The target is an NlpC/P60 family protein from Pedomonas, or possibly one domain of it. Its binding site centers on two strands and the short helical turn between them, where exposed hydrophobic side chains lie among charged ones.

Target sequence: MTTRGEEIAAAARGCVGTPFRLHGRVPGRGLDCVGLVAHVGRSLGLIGHDETGYGLSGSGARLEAGLARAGLVRVNAEAGRDQAGQDQAGQVGDVLLFDLGRGLLHVAVRSEHGIIHAHRGLGRVVEHRLDEEWRAALAAVWRFPAGVPAMGERGHG

Starting minibinder, 63 residues: MLKKYKRRKTPEGLVLEVDFPEDYTDEEAEEFAREAKKILPKVRKVYEVYTPEGIVLYLLVEQ

Here is the predicted structure of the unmutated complex.
Amino acid sequence: MTTRGEEIAAAARGCVGTPFRLHGRVPGRGLDCVGLVAHVGRSLGLIGHDETGYGLSGSGARLEAGLARAGLVRVNAEAGRDQAGQDQAGQVGDVLLFDLGRGLLHVAVRSEHGIIHAHRGLGRVVEHRLDEEWRAALAAVWRFPAGVPAMGERGHG
Amino acid sequence: MLKKYKRRKTPEGLVLEVDFPEDYTDEEAEEFAREAKKILPKVRKVYEVYTPEGIVLYLLVEQ
């Protein structure tokens, strides 16, 4: 069995290589950072269809409002060190919110290796290590809601 | 001989995508090191990018 977070990261990883495209919502053809998160949420049934088209629209205050409207919840953004003796920049499957300066907010999916996101500068969806520069830009951690009743996580065995 | 990397232009500059297959020979590694030394002063950021085939370095090069 895999955890919910591992499933989320795997769905995001399925988009690696998709070209970056502002306002892109189609894996393989073009995604922006919000489009990746929306795709992952929809593909796993964690975001309702009615909320994905309208709740995830851009940067700034609209971006956080969109995450909330889509049903994600903001968790403790203090990525403290050593709370469990580990780096706590979200858990696998969380949506990390970065402040890139000048009001530019950016979202990525936390993975086992770092983050998966549509990177404008690199021109595509990539998975790369969460280095010190990106950690310094971390502004918030958001978590997908519990979607349909999950049999795998609740089963013992 | 040629290229163990790809060049790609983006809005923020030039990206070099460098493959590091596990079976590099010592000669191939030395050649890459020489080419990297010519480029390193212009590199703004290095990303360790994970792919199904392994780790690729993406070098974001100053214009």

All structures and binding outcomes here come from calculation, not experiment.

At the start, the binder's Val15, Tyr47 and Tyr58 gather around the target's Leu122, while its Tyr50 pairs backbone to backbone with the target's Glu127. Salt bridges reach the target's Arg120, Arg124, Asp131 and Glu133. Each variant is compared with the parent sequence, the best design up to that point.

## Variant 1: two valines

With p.Val15Thr/p.Val49Tyr, predicted affinity falls sharply, and no reliable complex emerges. The binder's valines, on strands 2 and 3, rested against the target's Leu122 and Val126, respectively. Threonine adds polarity to one greasy contact and tyrosine adds bulk to the other, so either could be responsible.

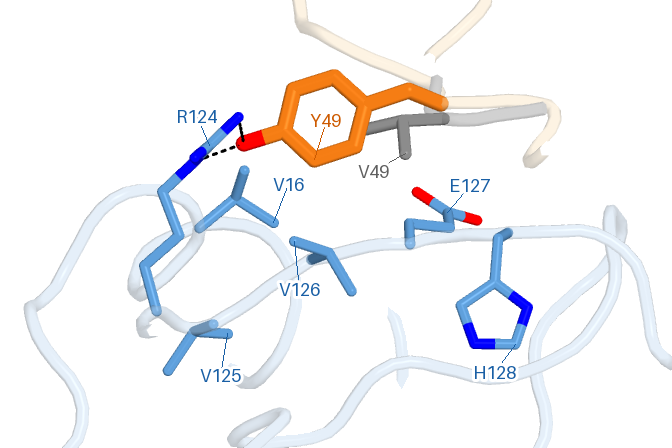
The p.Val49Tyr swap near target Val126, Glu127 and His128, with the old side chain gray, the new one orange and target residues blue. The close-ups each come from a single predicted structure, whose polar contacts are dashed; the text goes by what most predictions agree on, which may be fewer bonds.

## Variant 2: two glutamates

The pair p.Glu12Asp/p.Glu48Lys is favored by the calculation and becomes the parent sequence. In its loop, the shorter Asp12 keeps the salt bridge to target Arg120 but no longer touches Gly121. Position 48 only grazes the target before and after. Elsewhere, binder Asp26 gains a salt bridge to target Arg129 and binder Leu60 meets Leu122. Neither swap can be credited alone.

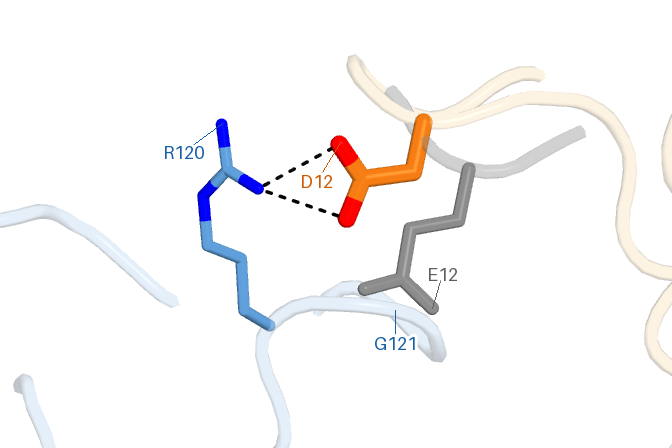
The p.Glu12Asp swap beside target Arg120 and Gly121.

## Variant 3: an amide and a phenyl ring

Predicted affinity is lower for p.Val15Asn/p.Tyr50Phe. Phe50 preserves the tyrosine's packing and its backbone bond to target Glu127. Asn15 adds hydrogen bonds to the target backbone at Gly121 and Leu122, but binder Arg8 loses its own bond to Leu122. Burying a polar amide there may cost more than the new bonds return.

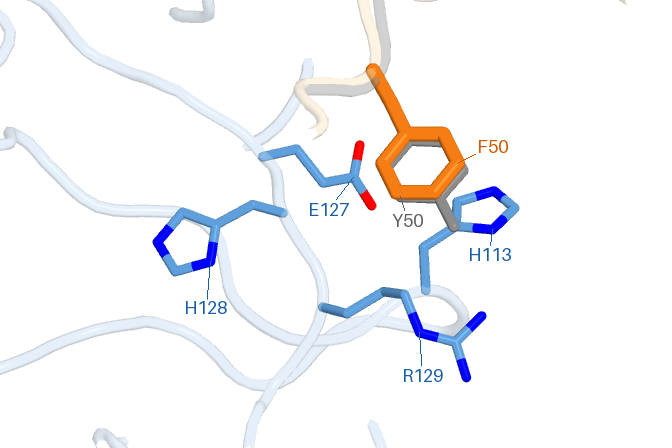
The p.Tyr50Phe swap against target His113, Glu127, His128 and Arg129.

## Variant 4: positions 12 and 15

Computed binding goes down steeply with p.Asp12Thr/p.Val15Lys, leaving the binder's placement uncertain. Threonine cannot replace the salt bridge to target Arg120. Lysine puts a positive charge where valine covered target Leu122, in a region already rich in arginine. Both changes are plausible liabilities.

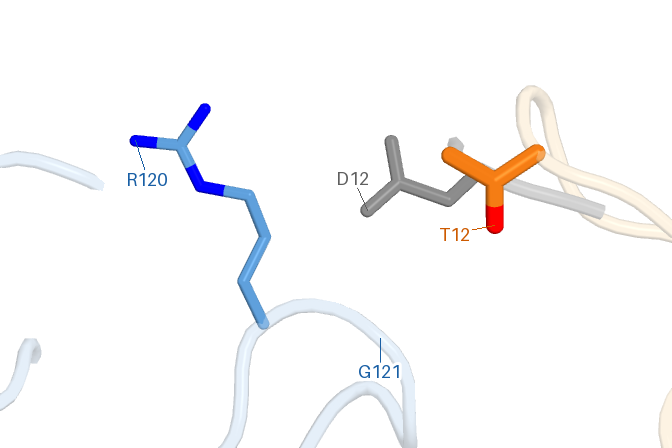
The p.Asp12Thr swap near target Arg120 and Gly121.

## Variant 5: strands 2 and 3

The combination p.Glu17Pro/p.Arg44His/p.Tyr47Phe is strongly disfavored by the calculation, which finds no convincing arrangement. Binder Glu17 had a salt bridge to target Arg124, and proline removes the charge while possibly distorting the strand. Phe47 lacks the hydroxyl that bonded to target His119 and Trp134. Binder Arg44 had no lasting contact.

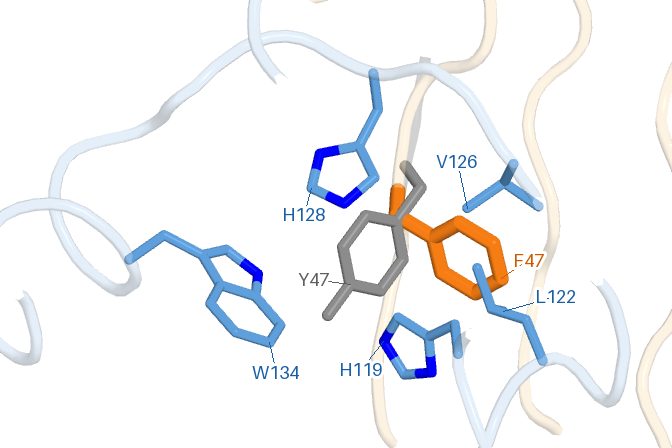
The p.Tyr47Phe swap, overlaid on the earlier design's pose, among target His119, Leu122, His128 and Trp134.

## Variant 6: three charged residues

Predicted affinity drops a long way for p.Asp12Thr/p.Asp26Glu/p.Lys45Tyr, and the docking is unresolved. Binder Lys45, on strand 3, bridged the target's Asp131 and Glu133, whose charges tyrosine cannot balance. Thr12 again gives up the charge facing target Arg120. Glu26 stays acidic but changes the reach toward target Arg129.

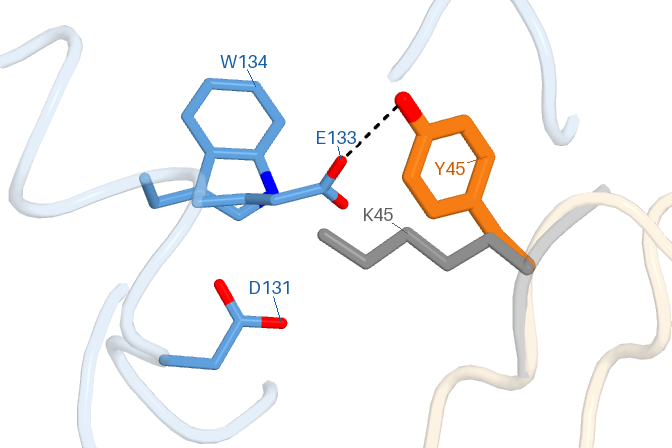
The p.Lys45Tyr swap near target Asp131, Glu133 and Trp134.

## Variant 7: two tyrosines

The swaps p.Tyr47Glu/p.Tyr50Phe are expected to reduce affinity greatly, with no dependable binding geometry. Phe50 kept its contacts in variant 3, so suspicion falls mainly on Glu47. It replaces a ring nestled against target His119, Leu122 and His128 with a carboxylate that is probably costly to bury.

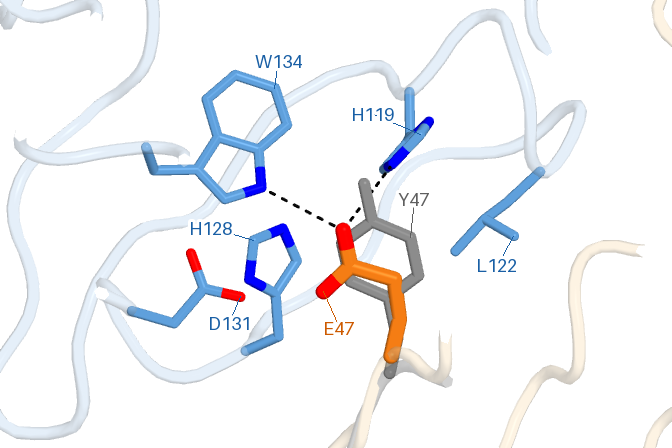
The p.Tyr47Glu swap among target His119, Leu122, His128, Asp131 and Trp134.

## Variant 8: an acid and a base

For p.Glu17Ser/p.Lys45Phe, predicted affinity is far lower and the complex is poorly defined. Binder Glu17 paired with target Arg124, and binder Lys45 with Asp131 and Glu133. Neutral replacements can form none of these salt bridges, which likely explains the decline.

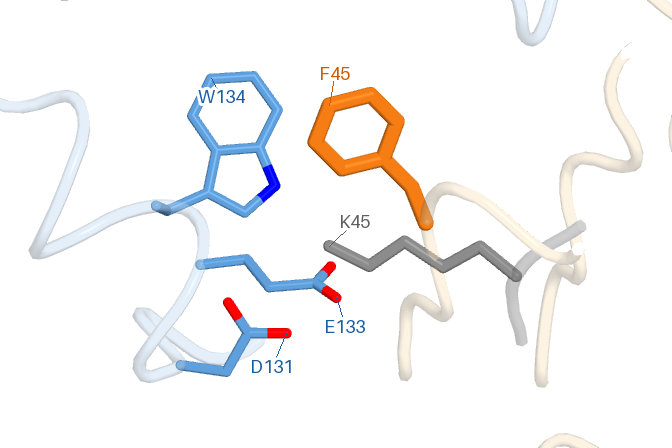
The p.Lys45Phe swap near target Asp131, Glu133 and Trp134.

## Variant 9: a loop and strand 4

Computed binding goes up with p.Lys3Arg/p.Val56Ser/p.Leu60Met, and all three swaps carry forward. Only position 60 holds steady contact with the target. Leucine touched Leu122 alone, whereas methionine also reaches His119 and Gly121. Its flexible chain may fit this turn better, though its contribution is not isolated. The gain comes despite binder Asp26 losing its bridge to target Arg129.

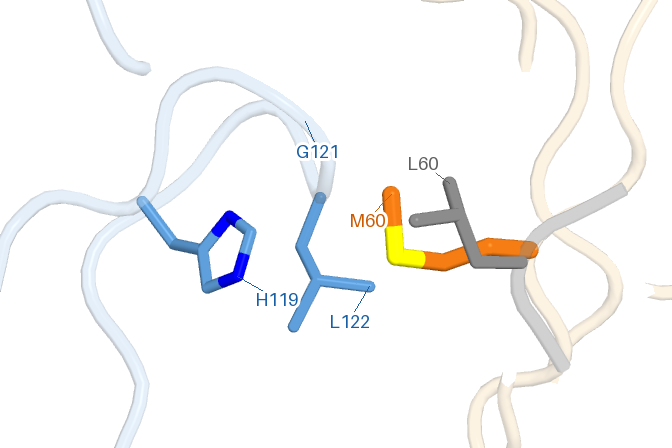
The p.Leu60Met swap against target His119, Gly121 and Leu122.

## Variant 10: three strand positions

Predicted affinity plunges with p.Thr10His/p.Lys45Phe/p.Val49Ile, and the binder finds no clear resting place. Histidine replaces a small threonine that hydrogen-bonded to the backbone of target Gly121. Phe45 again removes the positive partner of target Asp131 and Glu133, while Ile49 enlarges the side chain facing target Val126. The effects cannot be separated.

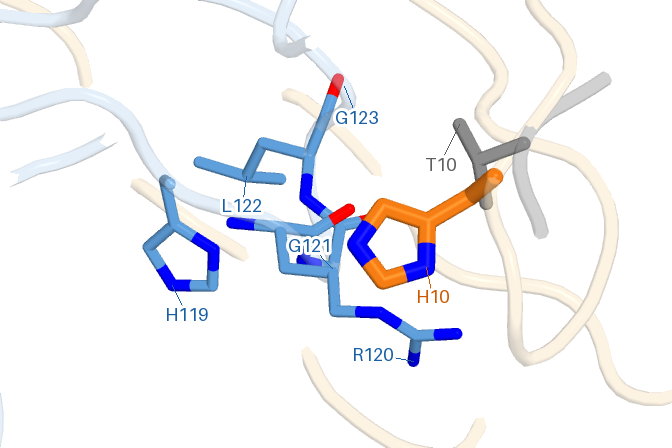
The p.Thr10His swap, overlaid on the earlier design's pose, near target Arg120, Gly121 and Leu122.

## Variant 11: strand 1

The calculation heavily disfavors p.Arg8Lys/p.Thr10Arg. Binder Arg8 and Thr10 hydrogen-bonded to the target backbone at Leu122 and Gly121, and both bonds disappear. Arg8 already lay near target Arg124, but now two positive residues do, without the arginine's former packing. Repulsion probably compounds the lost bonds.

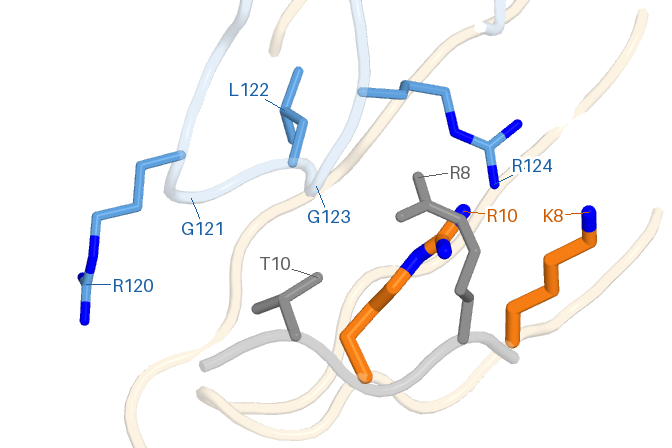
The p.Arg8Lys/p.Thr10Arg swaps near target Gly121, Leu122 and Arg124.

## Variant 12: positions 40 and 58

Predicted affinity rises for p.Leu40Asn/p.Tyr58Trp, making this the parent sequence. Loop position 40 has no stable target contact with either residue. Trp58 covers target Leu122, Arg124 and Val126 as tyrosine did, but the hydrogen bond to Arg124 goes, as does binder Glu17's salt bridge. Meanwhile, Asp26 and Glu30 on the binder's helix form bridges to target Arg129, which may compensate.

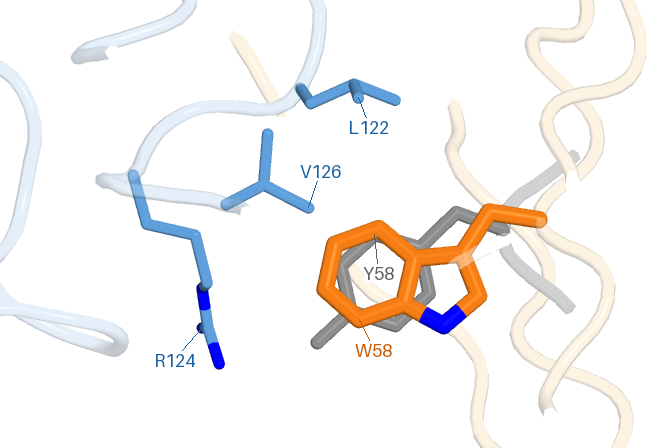
The p.Tyr58Trp swap against target Leu122, Arg124 and Val126.

## Variant 13: a loop and strand 3

A large fall in computed binding follows p.Asp12Tyr/p.Tyr47Met/p.Lys48Asn, with no trustworthy structure for the complex. Tyr12 cannot form a salt bridge with target Arg120. Met47 is hydrophobic but lacks the ring and hydroxyl that engaged target His119 and Trp134. Binder Lys48 had come to pack and share a backbone bond with target Arg129, and whether asparagine could do so is unclear.

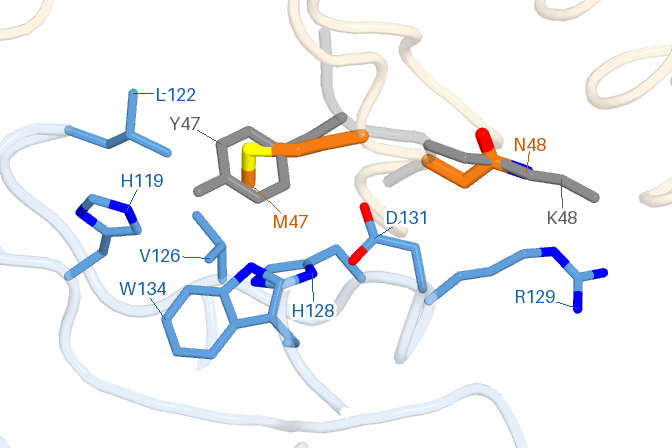
The p.Tyr47Met/p.Lys48Asn swaps near target His119, Leu122, Arg129 and Trp134.

## Variant 14: the helix and strand 3

Predicted affinity is much lower with p.Asp26Glu/p.Lys48Gly/p.Val49Ala. Glu26 still touches target Arg129 but loses the salt bridge. Gly48 gives up both packing and backbone bonding with that arginine, and Ala49 no longer reaches target Val126. Glycine and alanine may also loosen the strand. Recovering binder Glu17's bridge to target Arg124 does not make up the difference.

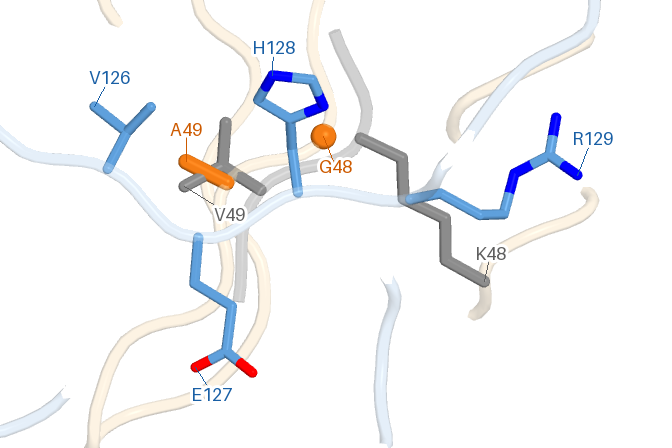
The p.Lys48Gly/p.Val49Ala swaps opposite target Val126, Glu127, His128 and Arg129.

## Variant 15: positions 9 and 58

Computed binding is essentially unchanged by p.Lys9Ile/p.Trp58Tyr, so the parent sequence stays. Position 9 makes no sustained target contact. Tyr58 restores its hydrogen bond to target Arg124, and binder Glu17's bridge returns. In exchange, binder Lys48 lets go of target Arg129 and binder Tyr47 stops packing against Trp134. These changes may roughly cancel.

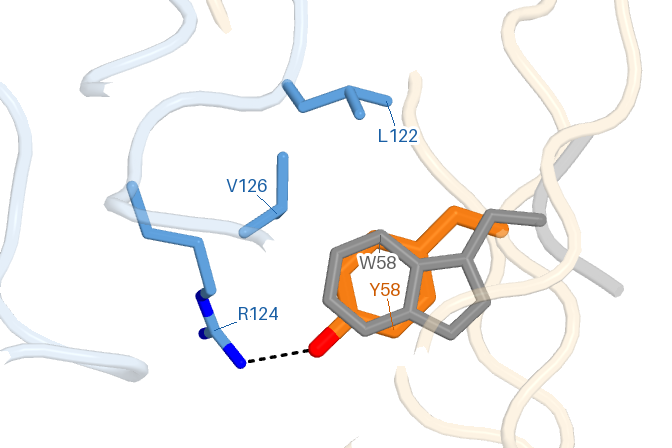
The p.Trp58Tyr swap beside target Leu122, Arg124 and Val126.

## Variant 16: an acid and two rings

The set p.Glu30Asp/p.Tyr47Asp/p.Tyr50His is expected to reduce affinity severely, and its position on the target is in doubt. Asp30 shortens an acid that bridged target Arg129. His50 offers a smaller ring to target His113, Glu127 and His128. Asp47 seems the harshest change, placing a charge where tyrosine filled the space by target Leu122 and Trp134.

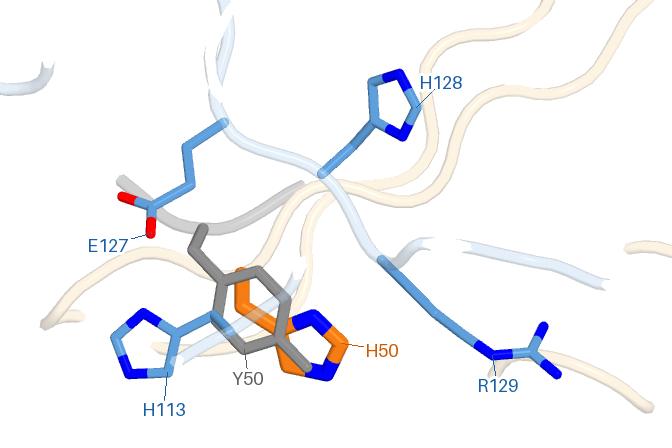
The p.Tyr50His swap, overlaid on the earlier design's pose, near target His113, Glu127, His128 and Arg129.

## Variant 17: positions 24 and 58

Predicted affinity is higher with p.Tyr24Ile/p.Trp58Tyr, and both swaps are kept. Tyr58 regains its hydrogen bond to target Arg124, with the same gains and losses elsewhere as in variant 15. The different outcome therefore points to Ile24, or to retaining Lys9. Neither has a steady target contact, so the interface does not explain the improvement.

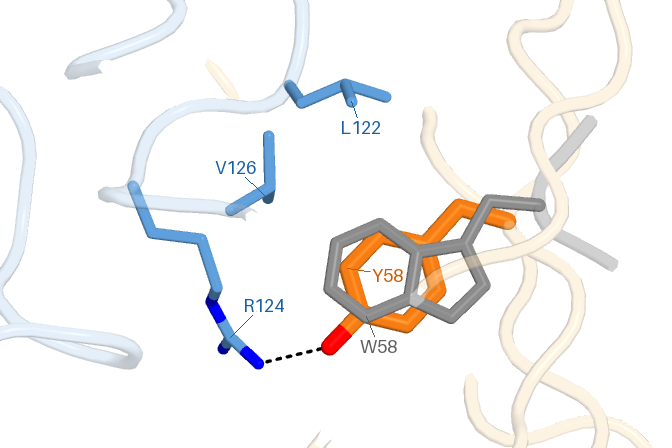
The p.Trp58Tyr swap against target Leu122, Arg124 and Val126.

## Variant 18: positions 10 and 45

With p.Thr10Gln/p.Lys45Val, computed binding goes down markedly and no credible complex forms. Binder Thr10 now only brushes the target's turn around Gly121, though the longer glutamine might crowd it. Val45 cannot bridge target Asp131 and Glu133. Every variant lacking Lys45 has fared badly, although each carried other swaps too.

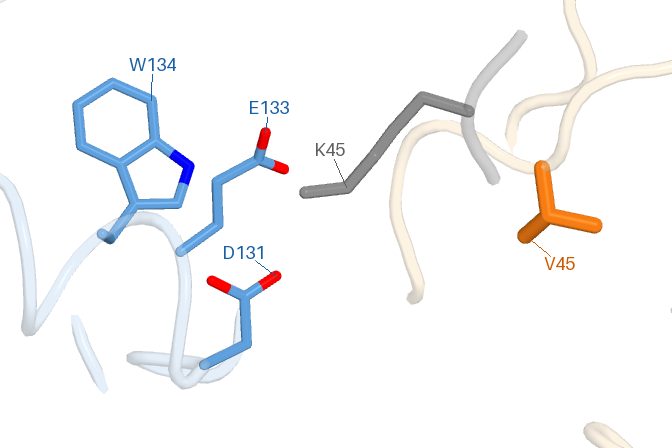
The p.Lys45Val swap near target Asp131, Glu133 and Trp134.

## Variant 19: two new acids

The pair p.Lys48Glu/p.Met60Asp is strongly disfavored by the calculation. Glu48 gains packing and a backbone bond with target Arg129, which lysine only skimmed, but binder Asp26 loses its bridge there. Asp60 abandons methionine's contacts with target His119, Gly121 and Leu122, and binder Tyr47 loses its bond to Trp134. Uncovering the hydrophobic patch is the likelier cause, especially since the starting design accommodated Glu48.

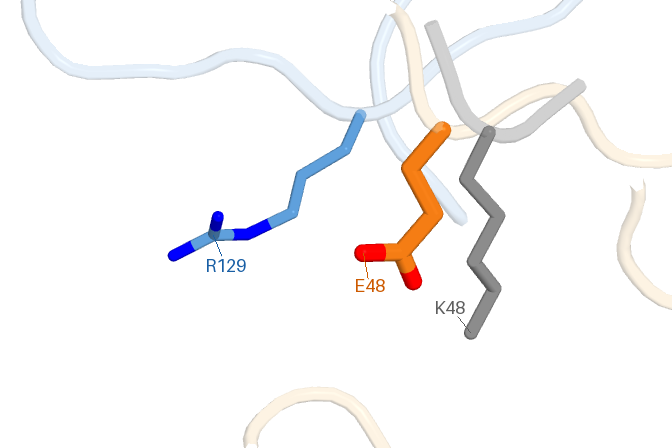
The p.Lys48Glu swap beside target Arg129.

## The resulting design

The best design is variant 17, with a confidently modelled interface and much higher predicted affinity than the start. It carries p.Lys3Arg/p.Glu12Asp/p.Tyr24Ile/p.Leu40Asn/p.Glu48Lys/p.Val56Ser/p.Leu60Met.

Final sequence: MLRKYKRRKTPDGLVLEVDFPEDITDEEAEEFAREAKKINPKVRKVYKVYTPEGISLYLMVEQ

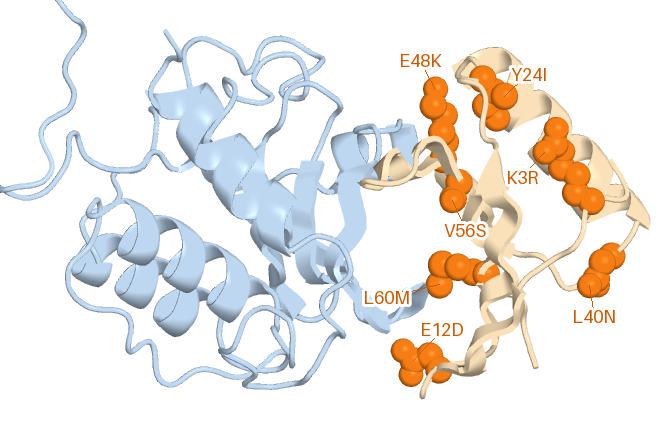
The whole final complex, with the target pale blue, the binder pale orange and side chains that differ from the start as orange spheres.

## What this target wants

Because every variant combines swaps, preferences at single positions remain inferences. The predictions favor a hydrophobic center around target Leu122 and Val126, supplied by binder Val15, Val49, Met60 and an aromatic residue at 58, either tyrosine or tryptophan. Binder Tyr47 adds a ring for packing and a hydroxyl for target His119 and Trp134. Backbone bonds help position the binder, with its Tyr50 pairing with target Glu127 and its Arg8 reaching the backbone of Leu122.

Around that center, the predictions favor complementary charges: binder Lys45 for target Asp131 and Glu133, Asp12 for Arg120, Glu17 for Arg124, and Asp26 and Glu30 for Arg129. The bridges to Arg124 and Arg129 come and go among improved designs, so they appear more negotiable.

The calculations argue against polar or charged residues at binder positions 15 and 60, replacing Tyr47, resizing Val49, enlarging Thr10, neutralizing positions 12 or 45, and adding positive charge beside target Arg124.